Designing a minibinder for a universal stress protein

An exposed strand edge poses two chemical problems at once: its backbone offers hydrogen bonds in a fixed geometry, while the side chains around it mix nonpolar surface with charge. This site on a universal stress protein from Hyphomicrobiales has such an edge, flanked by helices and loops. A 69-residue minibinder meets it with a strand, a loop and a helix.

Target sequence: MYAHILVATDGSELASRALDHALGLAKALGSAVTIVTVTEPTAVLGGGYATVAGTAFDPIPELIEAQETAAKELLAKAQAAASAAGVSAKTVYVNDSFPADGIISTANSVGADLIVMGSHGRRGLGRLLLGSQTNNVLAHTAIPVLVTR

Starting binder sequence: QNKKYKAYAYLYDTDGDGEIDTILFESEDEDVPIDFKLVRPKKGEEELFEALRQLFIDEGFEVEVEKIQ

All structures and binding changes here come from a computer's assessment of predicted interfaces, and none is measured. Each candidate is built on and compared with the baseline, the best design so far.

What follows from K to L at position 37? The binder's K37 pairs its backbone with target V147 and sits near the like charge of target R127. The substitution is predicted to be strongly beneficial and enters the baseline. Leucine keeps the pairing and rests against target L130, while binder K42 gains a hydrogen bond to the backbone of target M1. Trading repulsion for nonpolar contact probably explains the gain.

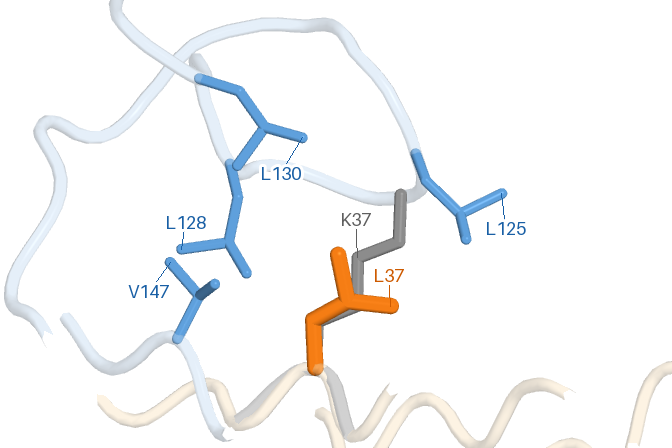
K to L at position 37, with the old side chain gray, the new one orange, and target L125, L128, L130 and V147 blue. Each close-up shows one of several predicted models, with close polar atoms joined by dashes; the text goes by what most predictions agree on, which may be fewer bonds.

Does E to W at position 26 matter, given that this binder strand residue forms a salt bridge with target R127? The change is predicted to be neutral, and the baseline stands. Tryptophan finds no lasting contact, which suggests that the salt bridge contributes little.

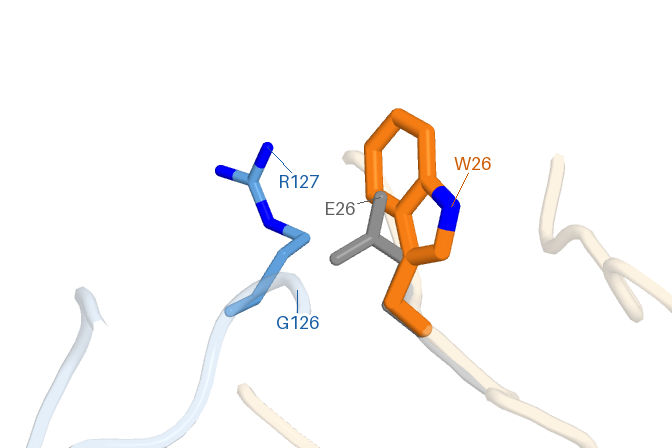
E to W at position 26, with target G126 and R127.

How does L to I at position 38 fare alongside K to T at position 42? Binder L38 touches target L146, while the loop residue K42 hydrogen-bonds with target M1 and Y2 and forms a salt bridge with target D113. The pair is expected to hurt and is dropped. Isoleucine only grazes the target strand, and threonine bonds to target Y2 and touches P144 but lacks the salt bridge. Binder D35 also loses its backbone bond to target R149. Either substitution could be responsible.

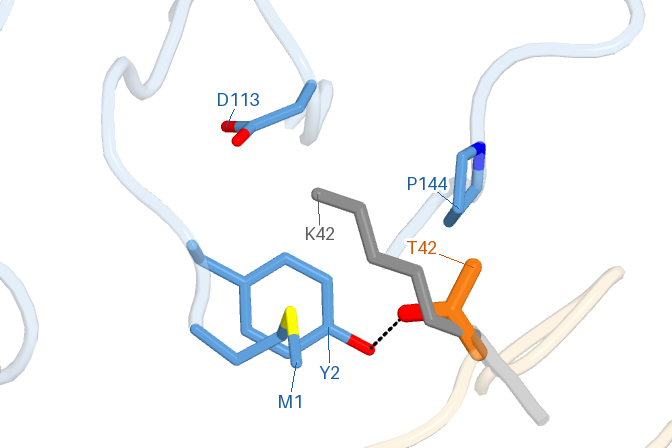
K to T at position 42, with target M1, Y2, D113 and P144.

What about E to A at position 45 with L to I at position 48? In the binder's loop, E45 hydrogen-bonds to the backbone of target M1, and in its helix, L48 lies against target Y2, L25 and L114. The prediction is neutral, so neither is kept. Isoleucine retains those partners, alanine just brushes target Y2, and binder K42 loses some contacts. The losses may be minor or offset by the isoleucine.

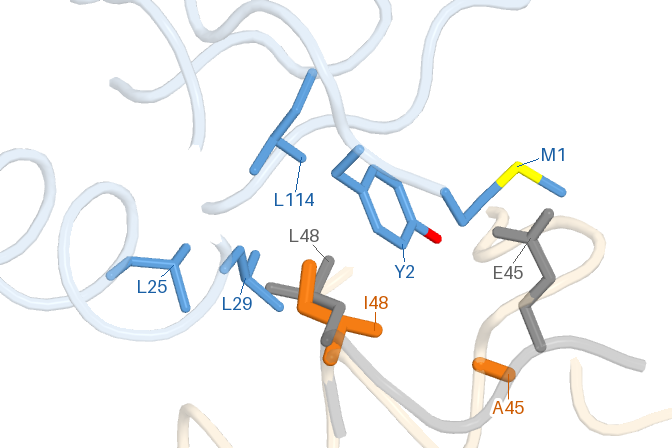
L to I at position 48 and E to A at position 45, with target M1, Y2, L25, L29 and L114.

How does the patch of target Y2, L25 and L114 beneath binder L48 respond to L to F at position 48? This candidate is predicted to be strongly deleterious and is discarded. The ring reaches the same residues plus target L29, so lost contacts are not the explanation. It may be too bulky or rigid to sit comfortably.

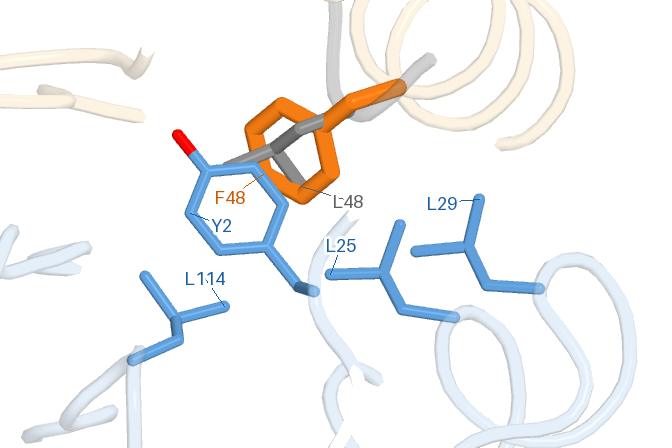
L to F at position 48, with target Y2, L25, L29 and L114.

What comes of D to I at position 35 with P to I at position 41? Binder D35 touches target L128 and holds target R149 through backbone pairing and a salt bridge, while binder P41 skims target Y2 and P144. Together they are expected to hurt greatly, and the baseline is unchanged. No reliable bound arrangement emerges, so new contacts cannot be described. Losing a polar strand residue, a loop-stiffening proline or both could be the cause.

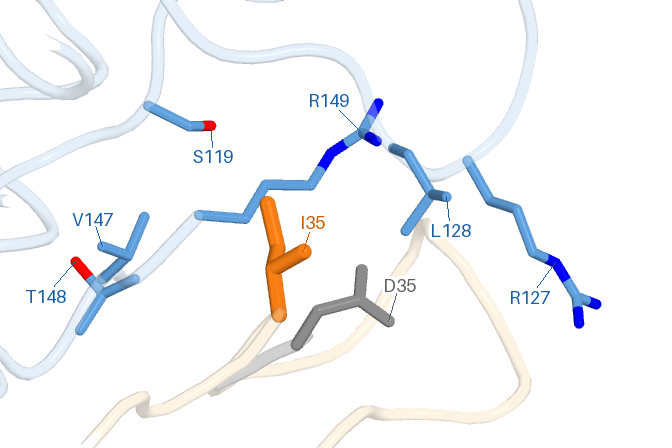
D to I at position 35, with target residues including L128, V147, T148 and R149.

What happens when L to I at position 38 accompanies L to E at position 52? Both binder leucines touch target L146, and L52, on the helix, also meets target L25. The combination is predicted to be deleterious and is set aside. Isoleucine still reaches target L146, whereas glutamate leaves it, touching target L25 and hydrogen-bonding to H21. Placing a charge on nonpolar surface is a plausible cost, though its effect is not isolated.

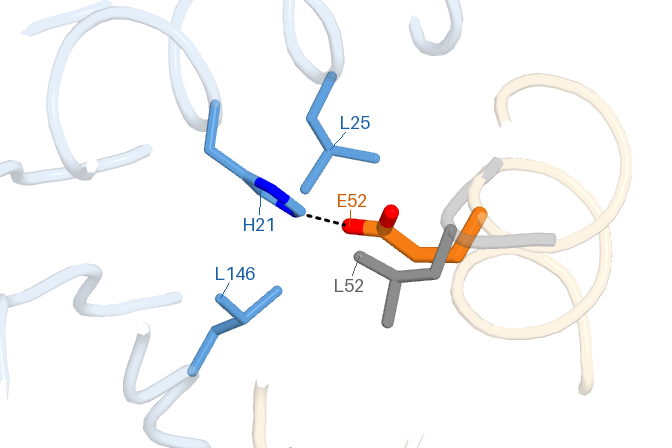
L to E at position 52, with target H21, L25 and L146.

What is the effect of I to K at position 34, where the binder strand makes only glancing contact with target H21 and R149? It is expected to help, and K34 joins the baseline. Lysine touches those residues just as lightly, although binder K42 now leans on target M1. The local contacts do not explain the gain.

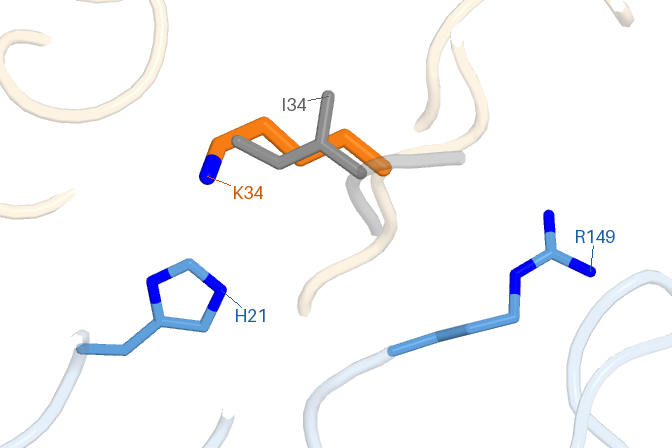
I to K at position 34, with target H21 and R149.

How do P to W at position 41 and E to W at position 47 perform together? The binder's proline grazes target Y2 and P144, and its helical glutamate rests on target L29. The predicted effect is deleterious, so both are left behind. Binder W47 spreads over target M1, Y2 and L29, but W41 finds no steady partner, and binder R40 and K42 lose hydrogen bonds to the target backbone. The large rings may disturb the loop's fit.

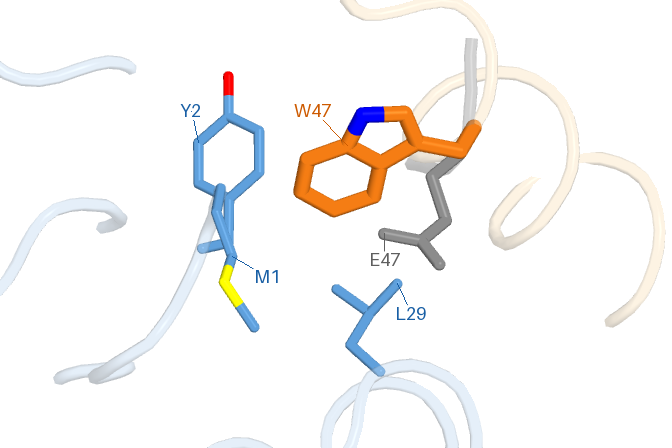
E to W at position 47, with target M1, Y2 and L29.

What does D to Q at position 35 do, where the binder's aspartate touches target L128 and both pairs and forms a salt bridge with target R149? It is predicted to be neutral, and aspartate stays. Glutamine preserves the backbone bond and packing with target R149, suggesting that the negative charge is dispensable.

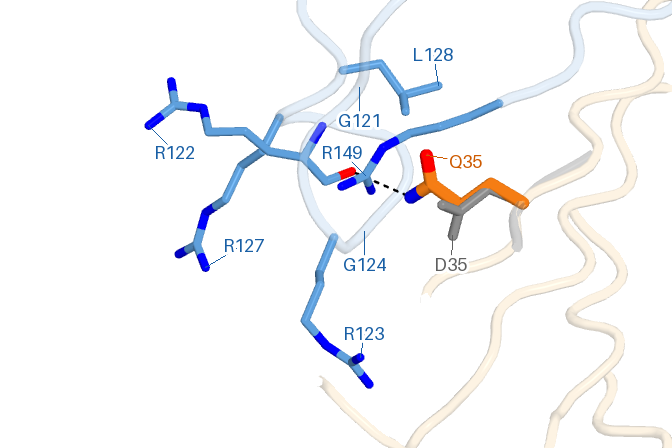
D to Q at position 35, with target residues including R123, R127, L128 and R149.

Does D to K at position 31 make a difference, reversing a charge in a binder loop with no stable target contact? It is expected neither to help nor to hurt and is not adopted. Lysine also finds no partner, so the position probably faces solvent.

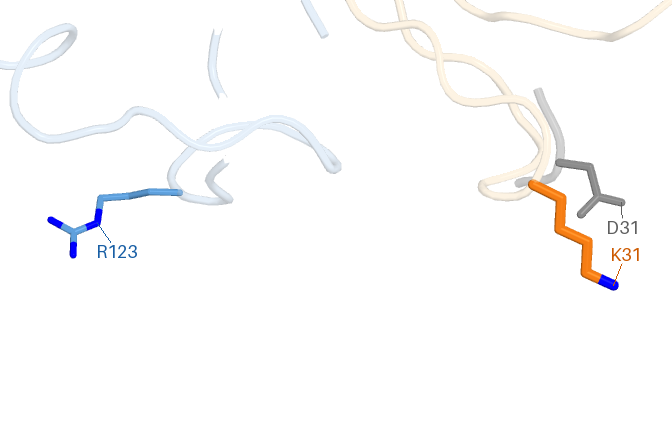
D to K at position 31, with target R123.

What results from F to L at position 36, where the binder strand lays a ring across target H21, L146 and T148? The substitution is predicted to be deleterious, and phenylalanine remains. Leucine touches target H21 and T148 but misses L146, and binder D35 loses contact with target L128. The broader ring seems to cover this surface better.

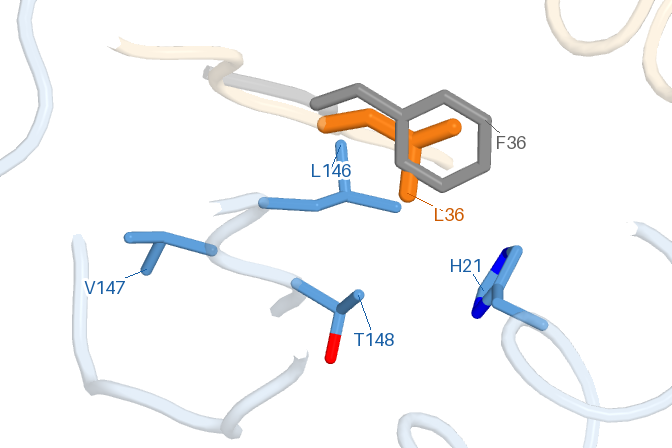
F to L at position 36, with target H21, L146, V147 and T148.

How does R to M at position 40 turn out? From the binder's loop, R40 touches target A142 and hydrogen-bonds to the backbone of target L138, T141 and I143. Methionine is expected to hurt and is not retained. It merely brushes target P144, and the likely cost is that its side chain cannot donate hydrogen bonds to backbone carbonyls.

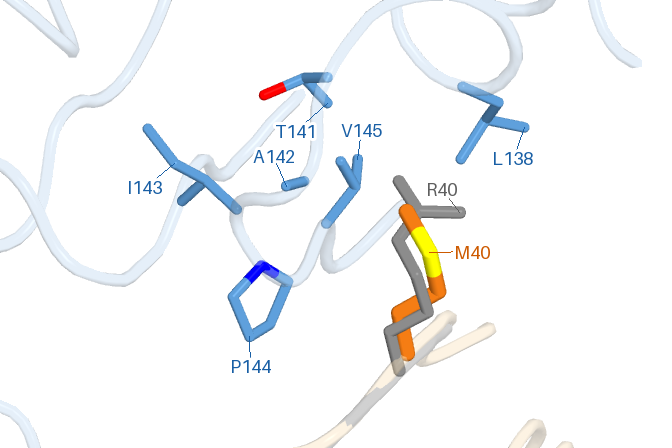
R to M at position 40, with target L138, T141, A142, I143, P144 and V145.

What of E to L at position 28 with D to H at position 35? Binder E28 sits in a loop without a regular target partner, while D35 engages target L128 and R149. This candidate is predicted to be neutral, leaving the baseline in place. Leucine stays unengaged, and histidine keeps the backbone bond and packing with target R149. Again the salt bridge appears optional.

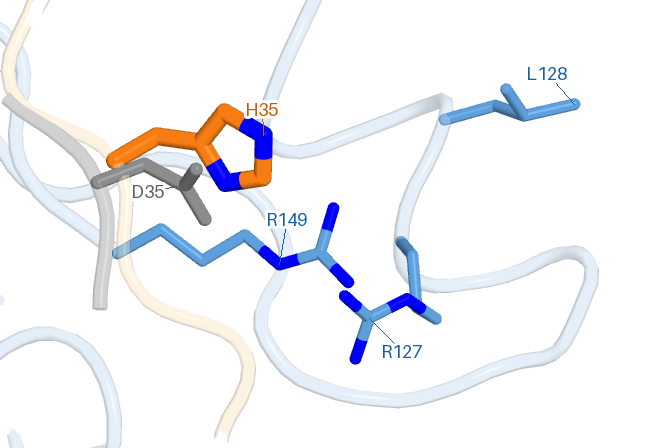
D to H at position 35, with target R127, L128 and R149.

How does the design respond to K to F at position 3 with L to I at position 48? Binder K3, in a loop, has no persistent target contact, and L48 sits on target Y2, L25 and L114. The pair is predicted to be beneficial, and both are carried forward. Phenylalanine makes no steady contact, isoleucine keeps target Y2 and L25, and binder E30 gains packing against target R127. These contacts offer no clear explanation, and neither substitution can be credited alone.

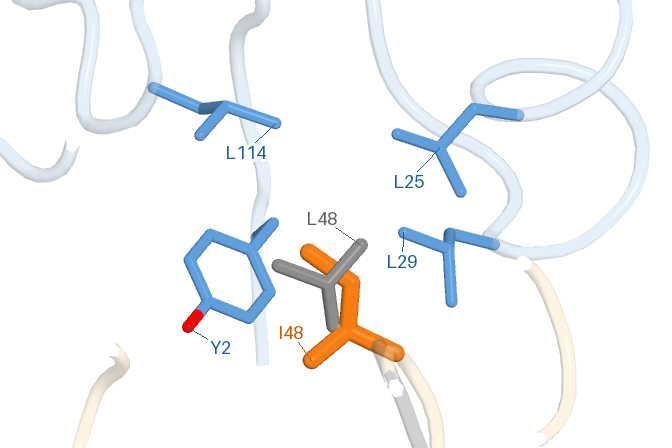
L to I at position 48, with target Y2, L25, L29 and L114.

What does L to F at position 55 bring, where the binder helix meets target H21 and G24? The expected effect is neutral, so leucine is kept. The ring adds contact with target L25, while binder A51 loses target L29, and these changes may cancel.

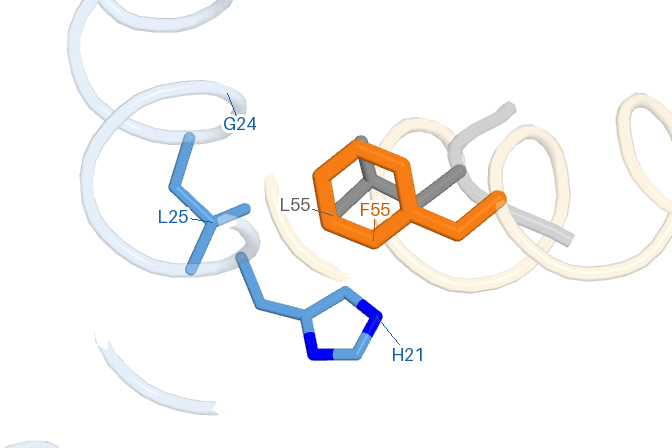
L to F at position 55, with target H21, G24 and L25.

How does I to K at position 48 fare, with the binder's isoleucine lying against target Y2 and L25? It is expected to hurt severely and is rejected. Lysine leaves target L25, touches M1 and Y2, and bonds to the M1 backbone, while binder K34, R40 and K42 lose hydrogen bonds. A charged tip probably suits this nonpolar patch poorly.

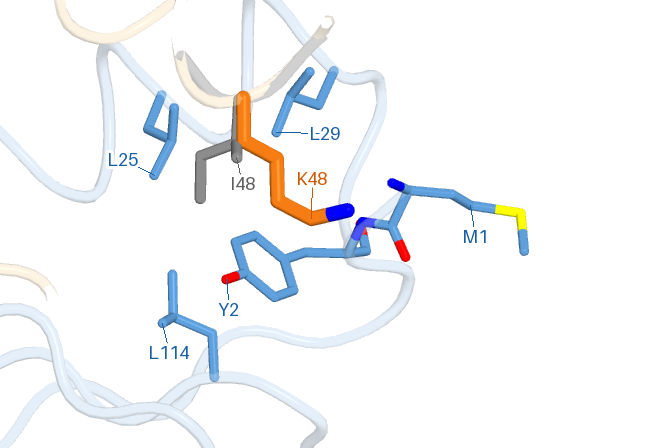
I to K at position 48, with target M1, Y2, L25, L29 and L114.

What follows from L to Y at position 52, where the binder's leucine spans target L25 and L146? The prediction is strongly deleterious, and the baseline holds. Tyrosine gives up both partners to touch and hydrogen-bond with target H21. The binder shifts, bringing its Y10 and Y12 against the target around G126. The large, polar-tipped ring probably cannot fit where leucine does.

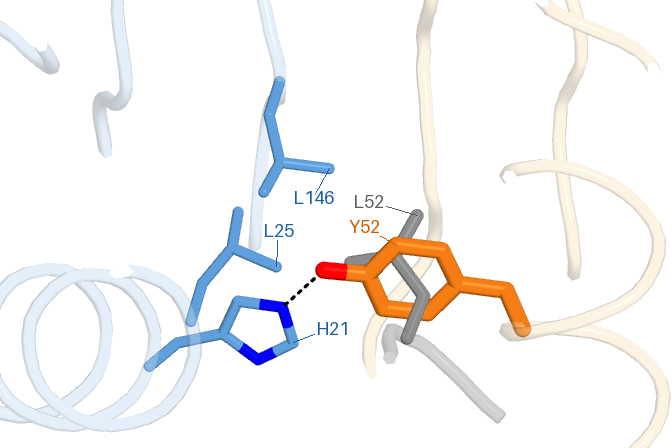
L to Y at position 52, with target H21, L25 and L146.

The best design overall combines K to F at position 3, I to K at position 34, K to L at position 37 and L to I at position 48. Together these are predicted to be strongly beneficial relative to the start, and the interface is modelled with confidence.

Final binder sequence: QNFKYKAYAYLYDTDGDGEIDTILFESEDEDVPKDFLLVRPKKGEEEIFEALRQLFIDEGFEVEVEKIQ

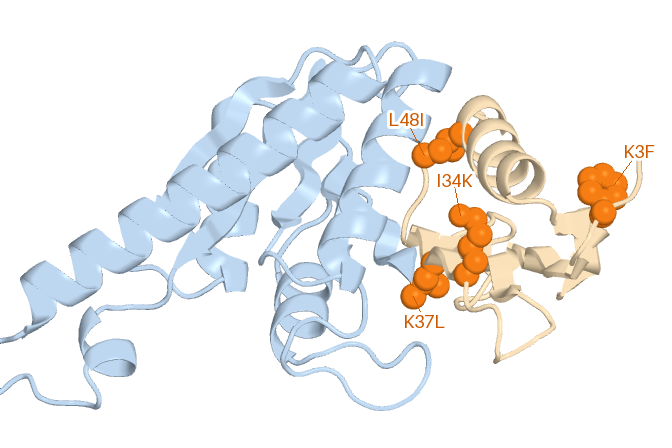
The whole final complex, with the target pale blue, the binder pale orange, and side chains that differ from the start as orange spheres.

The predictions favor a binder strand whose positions 35, 37 and 39 pair with the backbone of target R149, V147 and V145. Along that strand, they prefer leucine to lysine at 37, an aromatic ring at 36 and lysine to isoleucine at 34, while 35 accepts aspartate, glutamine or histidine. In the binder's loop, they favor arginine at 40 for bonding to the target backbone and, less certainly, lysine at 42 beside target D113, with L38 and P41 left intact.

On the binder helix, the predictions favor medium-sized aliphatic side chains over target Y2, L25 and L146: leucine or isoleucine at 48 and leucine at 52, with room for leucine or phenylalanine at 55. The main things they disfavor are aromatic bulk at 48 or 52 and charge at 48, and probably at 52 as well, even when such side chains make new contacts.